Client: How does an antibody grip a surface where greasy side chains lie among acidic ones? That is the problem at this site on a bacterial addiction module antidote protein of the HigA family.

The target is: MSEDRLDPIHPGDILLEEFLAPLGISQNRLARALDVPVSRVAGIVKGERAVTADTALRLAQFFGTSAEMWLGLQSDYDLRVARRAAGEAIRTRIRPLAA

The starting Fv is: VH: EVQLVESGGGLVQPGGSLRLSCAASGFKVRLSNINWVRQAPGKGLEWVGEIRFDYGGGTTHYAESVKGRFTISRDDSKNSLYLQMNSLKTEDTAVYYCARMPHPWLSPGIGGKIKYPWGQGTTVTVSS VL: DIVMTQTPLSLSVTPGQPASISCKSSQSLLDSDGRNYLNWVLQKPGQSPQRLIYEASYRSSGVPDRFSGSGSGTDFTLKISRVEAEDVGVYYCMQTLGLITFGQGTKLEIK

The predicted pose of the binder on its target:
Amino acid sequence: MSEDRLDPIHPGDILLEEFLAPLGISQNRLARALDVPVSRVAGIVKGERAVTADTALRLAQFFGTSAEMWLGLQSDYDLRVARRAAGEAIRTRIRPLAA
Amino acid sequence: EVQLVESGGGLVQPGGSLRLSCAASGFKVRLSNINWVRQAPGKGLEWVGEIRFDYGGGTTHYAESVKGRFTISRDDSKNSLYLQMNSLKTEDTAVYYCARMPHPWLSPGIGGKIKYPWGQGTTVTVSS
Amino acid sequence: DIVMTQTPLSLSVTPGQPASISCKSSQSLLDSDGRNYLNWVLQKPGQSPQRLIYEASYRSSGVPDRFSGSGSGTDFTLKISRVEAEDVGVYYCMQTLGLITFGQGTKLEIK
Repeated sequence: MSEDRLDPIHPGDILLEEFLAPLGISQNRLARALDVPVSRVAGIVKGERAVTADTALRLAQFFGTSAEMWLGLQSDYDLRVARRAAGEAIRTRIRPLAA
Repeated sequence: EVQLVESGGGLVQPGGSLRLSCAASGFKVRLSNINWVRQAPGKGLEWVGEIRFDYGGGTTHYAESVKGRFTISRDDSKNSLYLQMNSLKTEDTAVYYCARMPHPWLSPGIGGKIKYPWGQGTTVTVSS
Repeated sequence: DIVMTQTPLSLSVTPGQPASISCKSSQSLLDSDGRNYLNWVLQKPGQSPQRLIYEASYRSSGVPDRFSGSGSGTDFTLKISRVEAEDVGVYYCMQTLGLITFGQGTKLEIK
């Protein structure tokens, strides 16, 4: 168990590293621009809070992305976390529908 | 500062192998779209391949001329990419660059403010 | 693969005079998002390439305003309003709609 493991990529990683940092935008400035509490932005950046559809729409409007981009990142993150936590149990406890 | 540095070039015989490295600083390779581009002596630029960010990690694509012989890999702990070149041919002789490309999701105004560097290049010579 | 064709392949220009380089693609670079996936790249002598223009007409940071890009779909143009000695090098158009391809390059020299 000495191997490093790659954590799933949270949408907050993309927000911080590919948007906020290179553009020089603080979390406080983003929160004001999105009209949301700074705690929501901080929670997303830390990977502790999900990007909801509401937040995805606000991010898309501000950065000129699609909302689907942010929700896709979140969906992928959620699936990877769920597989790590419960994937084997689900596979063994749920039988596939017989043909 | 945002930069890319290639290394690992050298002289190799036809049929041989060589591994190039591309070390990134100022941004995360794991979150990025990065391409290998080569330039034969006295010739123009030729795309070799890419690793693209996707929702689950990275996907790779290759030029037809190198498909099956070249492999792009990533070491996120070293913030680096590699180009493994096998079954080398004299036609593979070139300067090899790595280059960061923007994500397609960025708007033009925002994308223009972000730096997308090319490395300085590393020279591969395939000669008997 | 999308074929990119540049003309001319070589230019010799008196300092202070304009220069124009054409790039044509074998298929439209205008995507459904309304954006043209065409870039102009300059390689100065002894240097690695650097991006001048992205999405047909947007200048990269630090690029002088004497450089301008125009066009859409399959026909694109890079113009230099007044060529300076520092502008020498090889100019490539590069498409990023599909797997990246480059034009043949246009070598710009000073007379």

Consultant: It has to cover the hydrocarbon without stranding carboxylates away from water or a polar partner. All structures and binding effects here are computational predictions, with no experimental measurements behind them. I label binder residues heavy or light, numbered sequentially along each chain.

Client: Heavy F53, in CDR-H2, rests against target I9, I14 and L73. Does F53Y do anything to binding at all?

Consultant: Yes, it weakens predicted binding. Tyrosine keeps target I14 and L73 but loses I9, and heavy I114 parts from target L23. The added hydroxyl probably suits this nonpolar patch poorly. The start remains our working design.

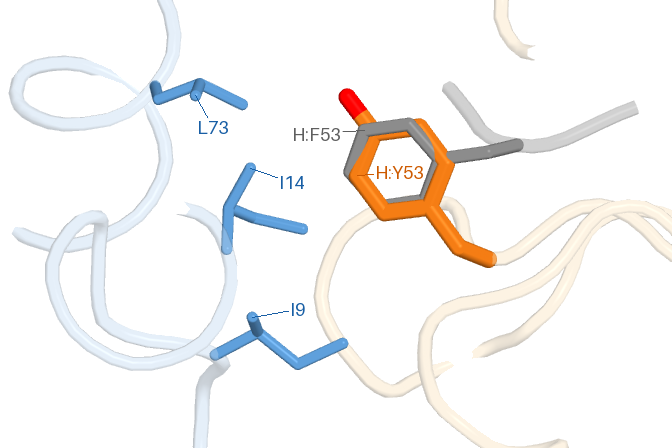
Heavy F53Y beside target I9, I14 and L73, with the old side chain gray, the new one orange and target residues blue. These views use one predicted model apiece and draw its polar contacts as dashes; only those that persist from model to model count as bonds in the text.

Client: Heavy L31, in CDR-H1, touches target I9, D13, I14, E17 and E18. Which way does binding move with L31F?

Consultant: Downward, in the prediction, so leucine stays. Phenylalanine reaches the same residues, which leaves the decline unexplained by contacts. A flat ring may fit less comfortably than a branched chain.

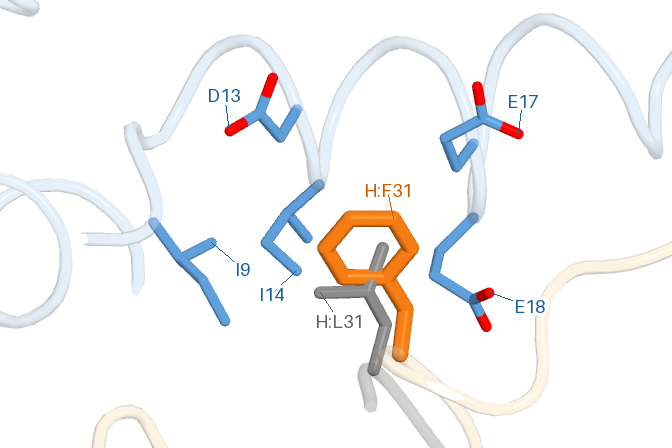
Heavy L31F with target I9, D13, I14, E17 and E18.

Client: Heavy L31F/F53E changes both of those neighbours of target I9 and I14. Does it favour or disfavour binding?

Consultant: It strongly disfavours modelled binding and is set aside. No reliable arrangement of the complex emerges. Plausibly, a carboxylate facing the hydrophobic patch adds to the cost already seen for heavy L31F.

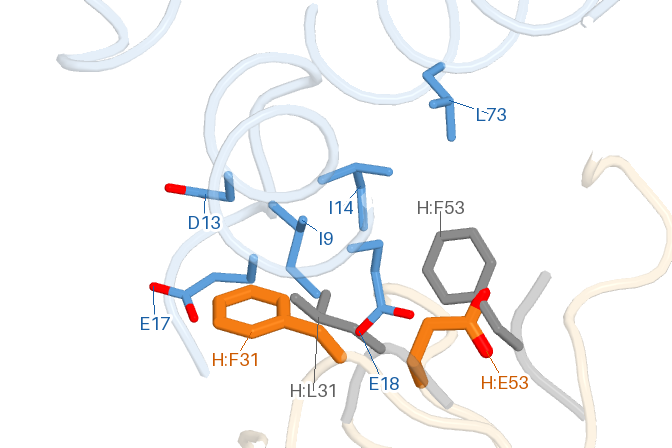
Heavy L31F/F53E with target I9, D13, I14, E17, E18 and L73.

Client: Heavy R30 hydrogen-bonds to the backbone of target D7 and, like heavy L31, touches target I9. Does heavy R30N/L31N hurt or help?

Consultant: It is predicted to hurt badly, and the working design stands. The binder cannot be placed with confidence. Two short amides probably sacrifice both reach and nonpolar surface, though their effects cannot be separated.

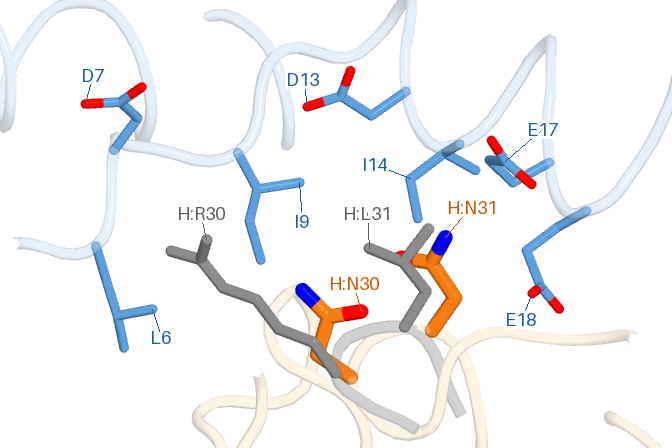
Heavy R30N/L31N laid onto the earlier design's pose, near target D7, I9, I14, E17 and E18.

Client: Heavy L31H replaces the leucine lying between the target's isoleucines and acids. Is that a tighter or a looser binder?

Consultant: Looser, by prediction, so it is not kept. Histidine retains the same neighbours and adds a hydrogen bond to target E17. That bond apparently fails to repay putting a polar ring against target I9 and I14.

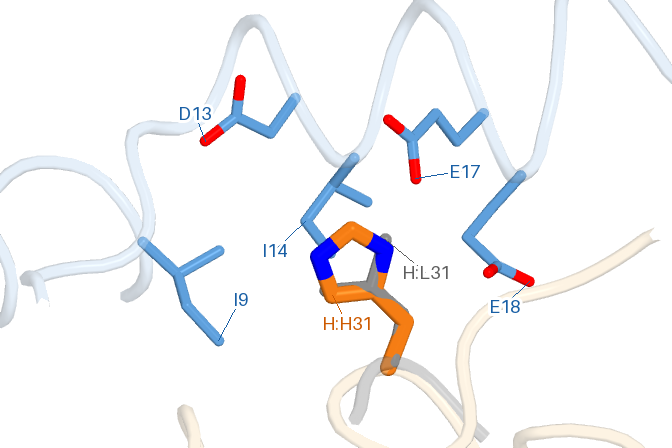
Heavy L31H among target I9, D13, I14, E17 and E18.

Client: Heavy K28, in CDR-H1, lies against target E17, while heavy F53 covers the hydrophobic patch. Would K28H/F53W be worth keeping?

Consultant: No, computed binding declines sharply. There is no trustworthy pose to interpret. Tryptophan may be too bulky, and the mostly neutral histidine gives up a charge near an acid; either could contribute.

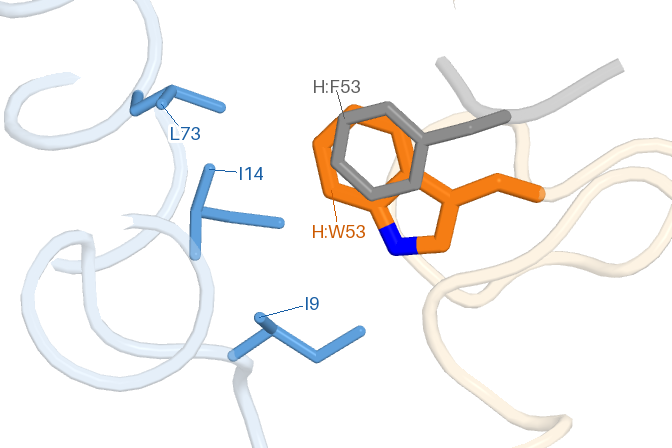
Heavy F53W with target I9, I14 and L73.

Client: Does heavy F53G, replacing the ring that meets target I9, I14 and L73, affect binding?

Consultant: Yes, it greatly weakens predicted binding, so phenylalanine stays. The complex has no dependable geometry. Glycine presumably leaves the patch uncovered and may also loosen the loop.

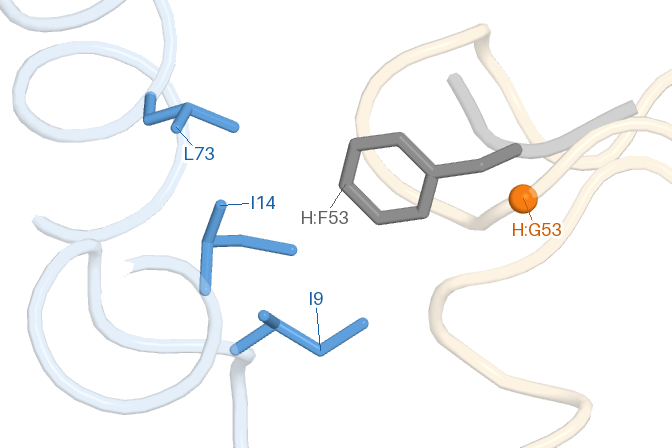
Heavy F53G laid onto the earlier design's pose, beside target I9, I14 and L73.

Client: Heavy F53Q/G56Y changes that same ring and a CDR-H2 glycine that grazes target R80. In which direction does binding go?

Consultant: Steeply downward in the model, and neither substitution is retained. Glutamine only brushes target I14, and tyrosine finds no lasting partner. Heavy R30 trades target D7 and I9 for a salt bridge to D13, and heavy L31 loses target I14. Heavy D54 now meets target I9 and heavy H103 hydrogen-bonds to target E18, but these gains seem unable to replace the nonpolar packing.

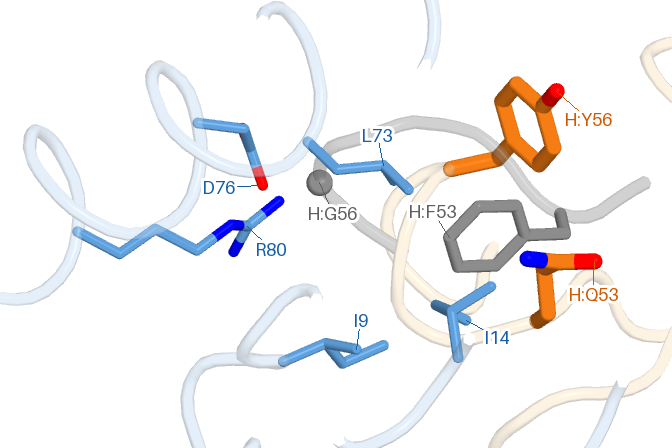
Heavy F53Q/G56Y with target I9, I14, L73, D76 and R80.

Client: Heavy Y55, also in CDR-H2, leans on target L73 and D76. Does Y55P favour or disfavour binding?

Consultant: It favours predicted binding and joins the working design. Proline keeps target D76 and gives up L73, while heavy H103 gains a hydrogen bond to target E18. Because proline restricts the backbone, it may hold the loop in a useful shape, which could outweigh a lost contact.

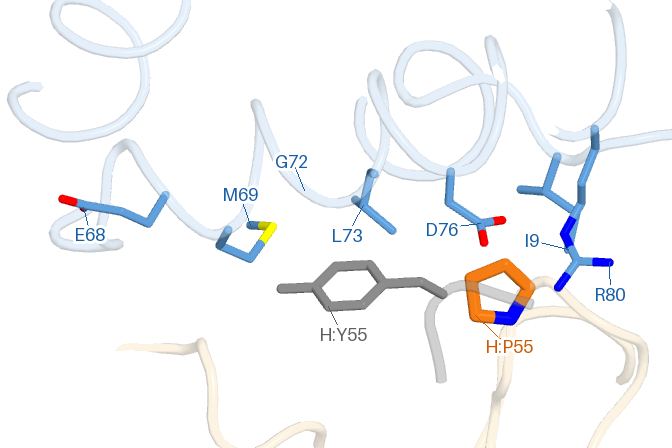
Heavy Y55P with nearby target residues including L73, D76 and R80.

Client: Heavy F53L/P55I replaces the ring on the hydrophobic patch and that new proline against target D76. Does it hurt or help?

Consultant: It hurts computed binding, so both residues stay as they are. Isoleucine touches target L73 and D76, while leucine holds I9 and I14 but misses L73. Heavy R30 gains a salt bridge to target D13, and heavy H103 loses its bond to target E18. Shorter reach, a freer backbone or both could be responsible.

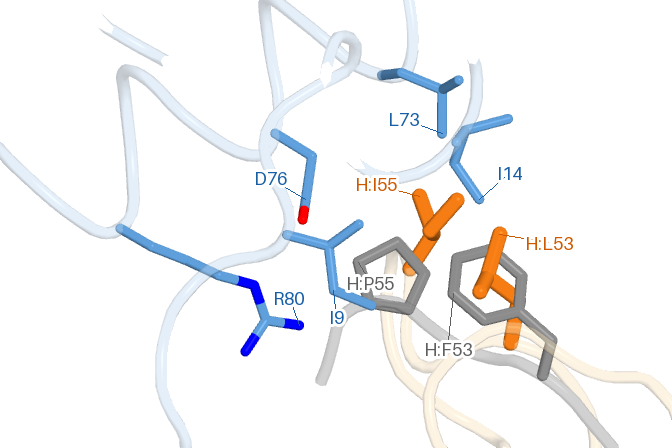
Heavy F53L/P55I with target I9, I14, L73, D76 and R80.

Client: Heavy W105, in CDR-H3, covers target I14, F19 and M69, sharing I14 with heavy L31. Is heavy L31F/W105F tighter or looser than the working design?

Consultant: Much looser, as modelled, and it is dropped. Heavy F31 keeps leucine's neighbours, but heavy F105 no longer reaches target I14. Heavy L31F alone carries a milder penalty on the starting design, which suggests that shrinking the tryptophan adds a cost.

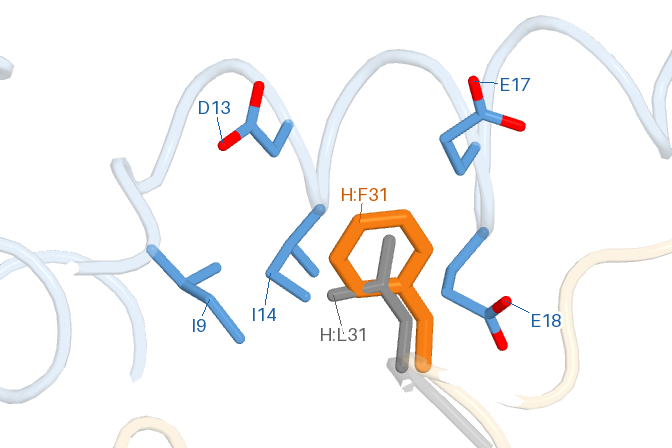
Heavy L31F against target I9, D13, I14, E17 and E18.

Client: In the working design, heavy K28 both touches target E17 and forms a salt bridge with it. Would K28H alone be worth adopting?

Consultant: No, expected binding falls a long way. Histidine still touches target E17 and hydrogen-bonds to it, but the salt bridge is gone, and heavy W105 loses target I14. A long, positive side chain probably suits this acidic edge better.

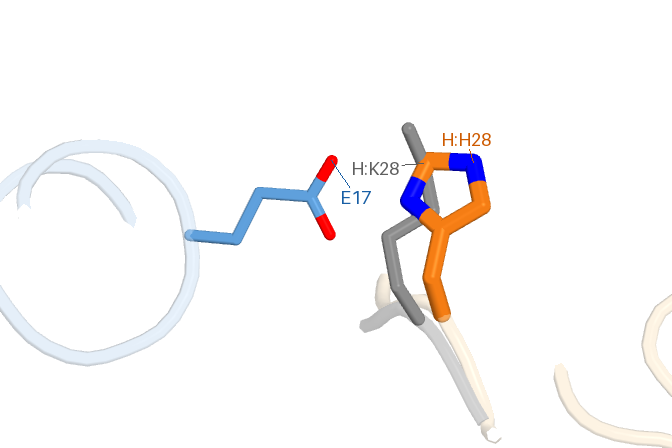
Heavy K28H beside target E17.

Client: Heavy L31Y/F53L swaps where the aromatic and aliphatic side chains sit over target I9 and I14. Does that do anything to binding?

Consultant: Yes, it weakens predicted binding severely, so the working design holds. Tyrosine keeps the old neighbours, leucine misses target L73, and light R35 gains a hydrogen bond to the backbone of target G64. The two positions seem to need their own shapes, although this round cannot apportion the loss.

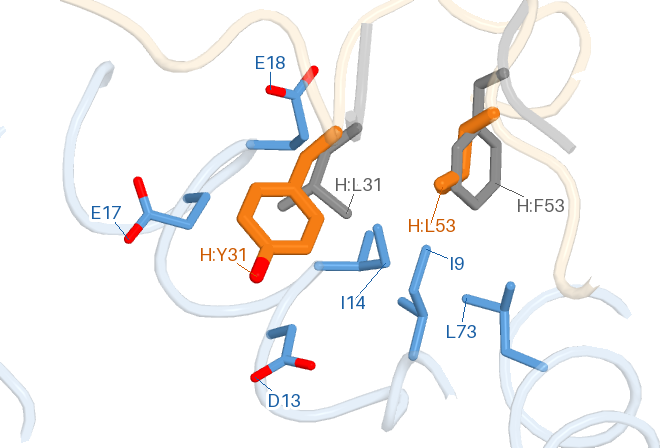
Heavy L31Y/F53L with target I9, D13, I14, E17, E18 and L73.

Client: Heavy R100, in CDR-H3, forms a salt bridge with target E18, which heavy L31 also touches. Which way does heavy L31K/R100Q move binding?

Consultant: Far downward, by computation, and it is discarded. With no credible pose, the reasons are conjecture: glutamine cannot form the salt bridge, and lysine brings charge close to the target's isoleucines as well as its acids.

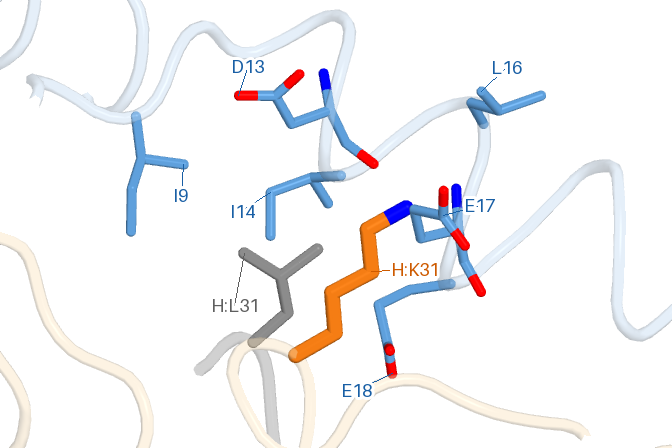
Heavy L31K laid onto the earlier design's pose, near target I9, D13, I14, E17 and E18.

Client: Heavy S32, in CDR-H1, makes glancing contact with target E18. Does S32D favour or disfavour binding?

Consultant: It disfavours binding in the model, so serine stays. Aspartate puts a negative charge next to target E18, and repulsion is the likely cost.

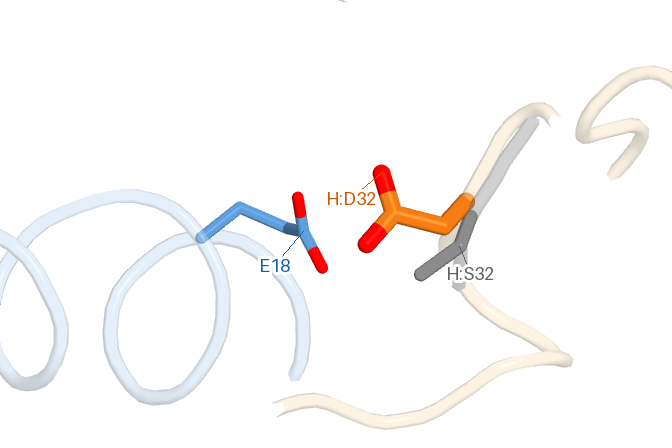
Heavy S32D beside target E18.

Client: Heavy L31H/G57L changes the leucine spanning target I9 to E18 and a CDR-H2 glycine that skims target L6. Does it hurt or help?

Consultant: It hurts predicted binding greatly and is not carried forward. Histidine keeps the old neighbours and hydrogen-bonds to target E18, and the new leucine meets target E3. However, heavy F53 loses target I9, heavy W105 loses target I14, and heavy H103 loses its bond to target E18. The pair may disturb how all three heavy loops sit.

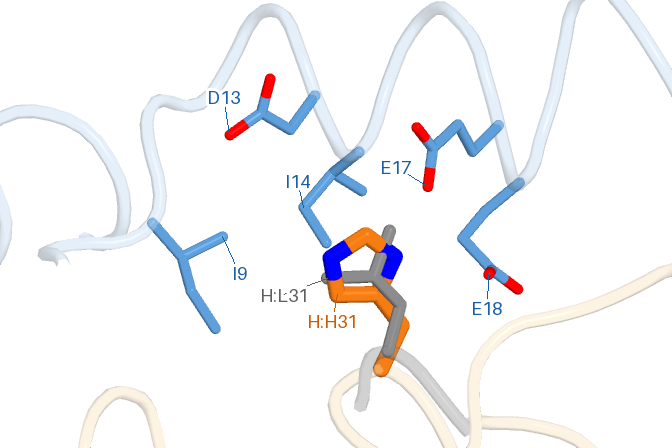
Heavy L31H with target I9, D13, I14, E17 and E18.

Client: In CDR-H3, heavy L106 rests on target F19, and heavy S107 lightly brushes target F63 and G64. Is L106Y/S107P tighter or looser?

Consultant: Tighter, by prediction, and both enter the working design. Tyrosine lies against target E18 and F19 and hydrogen-bonds to both the side chain and backbone of E18. Proline settles against target G64. Heavy R30 leaves target I9 and forms a salt bridge with D13, while heavy K28 loses its bridge to target E17 and heavy H103 its bond to target E18. Tyrosine may satisfy the acid while covering its aromatic neighbour, and proline may steady the loop, but neither can take sole credit.

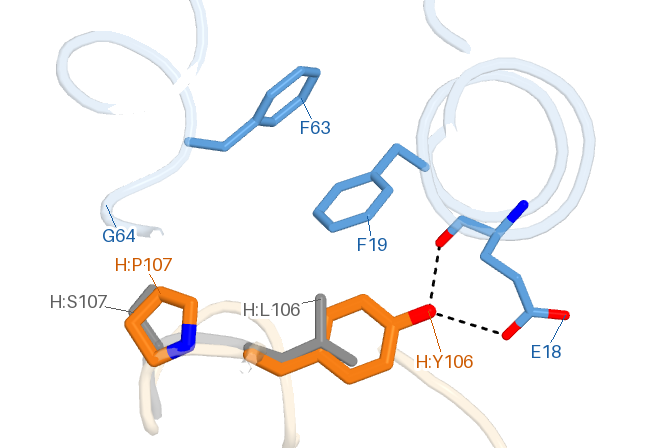
Heavy L106Y/S107P with target E18, F19, F63 and G64.

Client: Which design comes out best overall?

Consultant: The one carrying heavy Y55P/L106Y/S107P. It is predicted to bind far better than the start, and its interface is modelled with confidence.

Its sequence is: VH: EVQLVESGGGLVQPGGSLRLSCAASGFKVRLSNINWVRQAPGKGLEWVGEIRFDPGGGTTHYAESVKGRFTISRDDSKNSLYLQMNSLKTEDTAVYYCARMPHPWYPPGIGGKIKYPWGQGTTVTVSS VL: DIVMTQTPLSLSVTPGQPASISCKSSQSLLDSDGRNYLNWVLQKPGQSPQRLIYEASYRSSGVPDRFSGSGSGTDFTLKISRVEAEDVGVYYCMQTLGLITFGQGTKLEIK

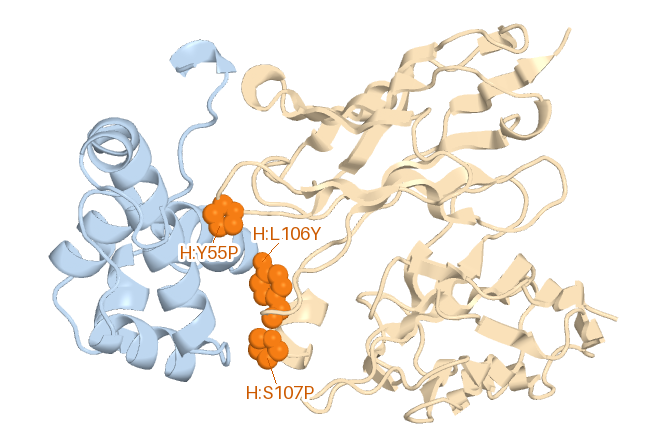
The whole final complex, with the target pale blue, the binder pale orange and the side chains of heavy Y55P/L106Y/S107P as orange spheres.

Client: So what does this target want from a binder?

Consultant: The predictions favour a closely fitted nonpolar centre: leucine at heavy 31 and phenylalanine at heavy 53 over target I9 and I14, with heavy W105 across target I14, F19 and M69. Heavy I110, K113 and I114 extend the cover around target L23, though no round varies them.

Around that centre, they favour positive or hydrogen-bonding partners for the target's acids: heavy K28 near target E17, even without a lasting salt bridge, heavy R30 at target D13, and heavy R100 and Y106 at target E18. Proline is favoured at heavy 55 and, together with the tyrosine, at heavy 107.

They argue against rings or polar groups at heavy 31, removing or hydroxylating the ring at heavy 53, histidine at heavy 28 and an acid at heavy 32. An extra hydrogen bond is not expected to help if it comes at the expense of the nonpolar fit.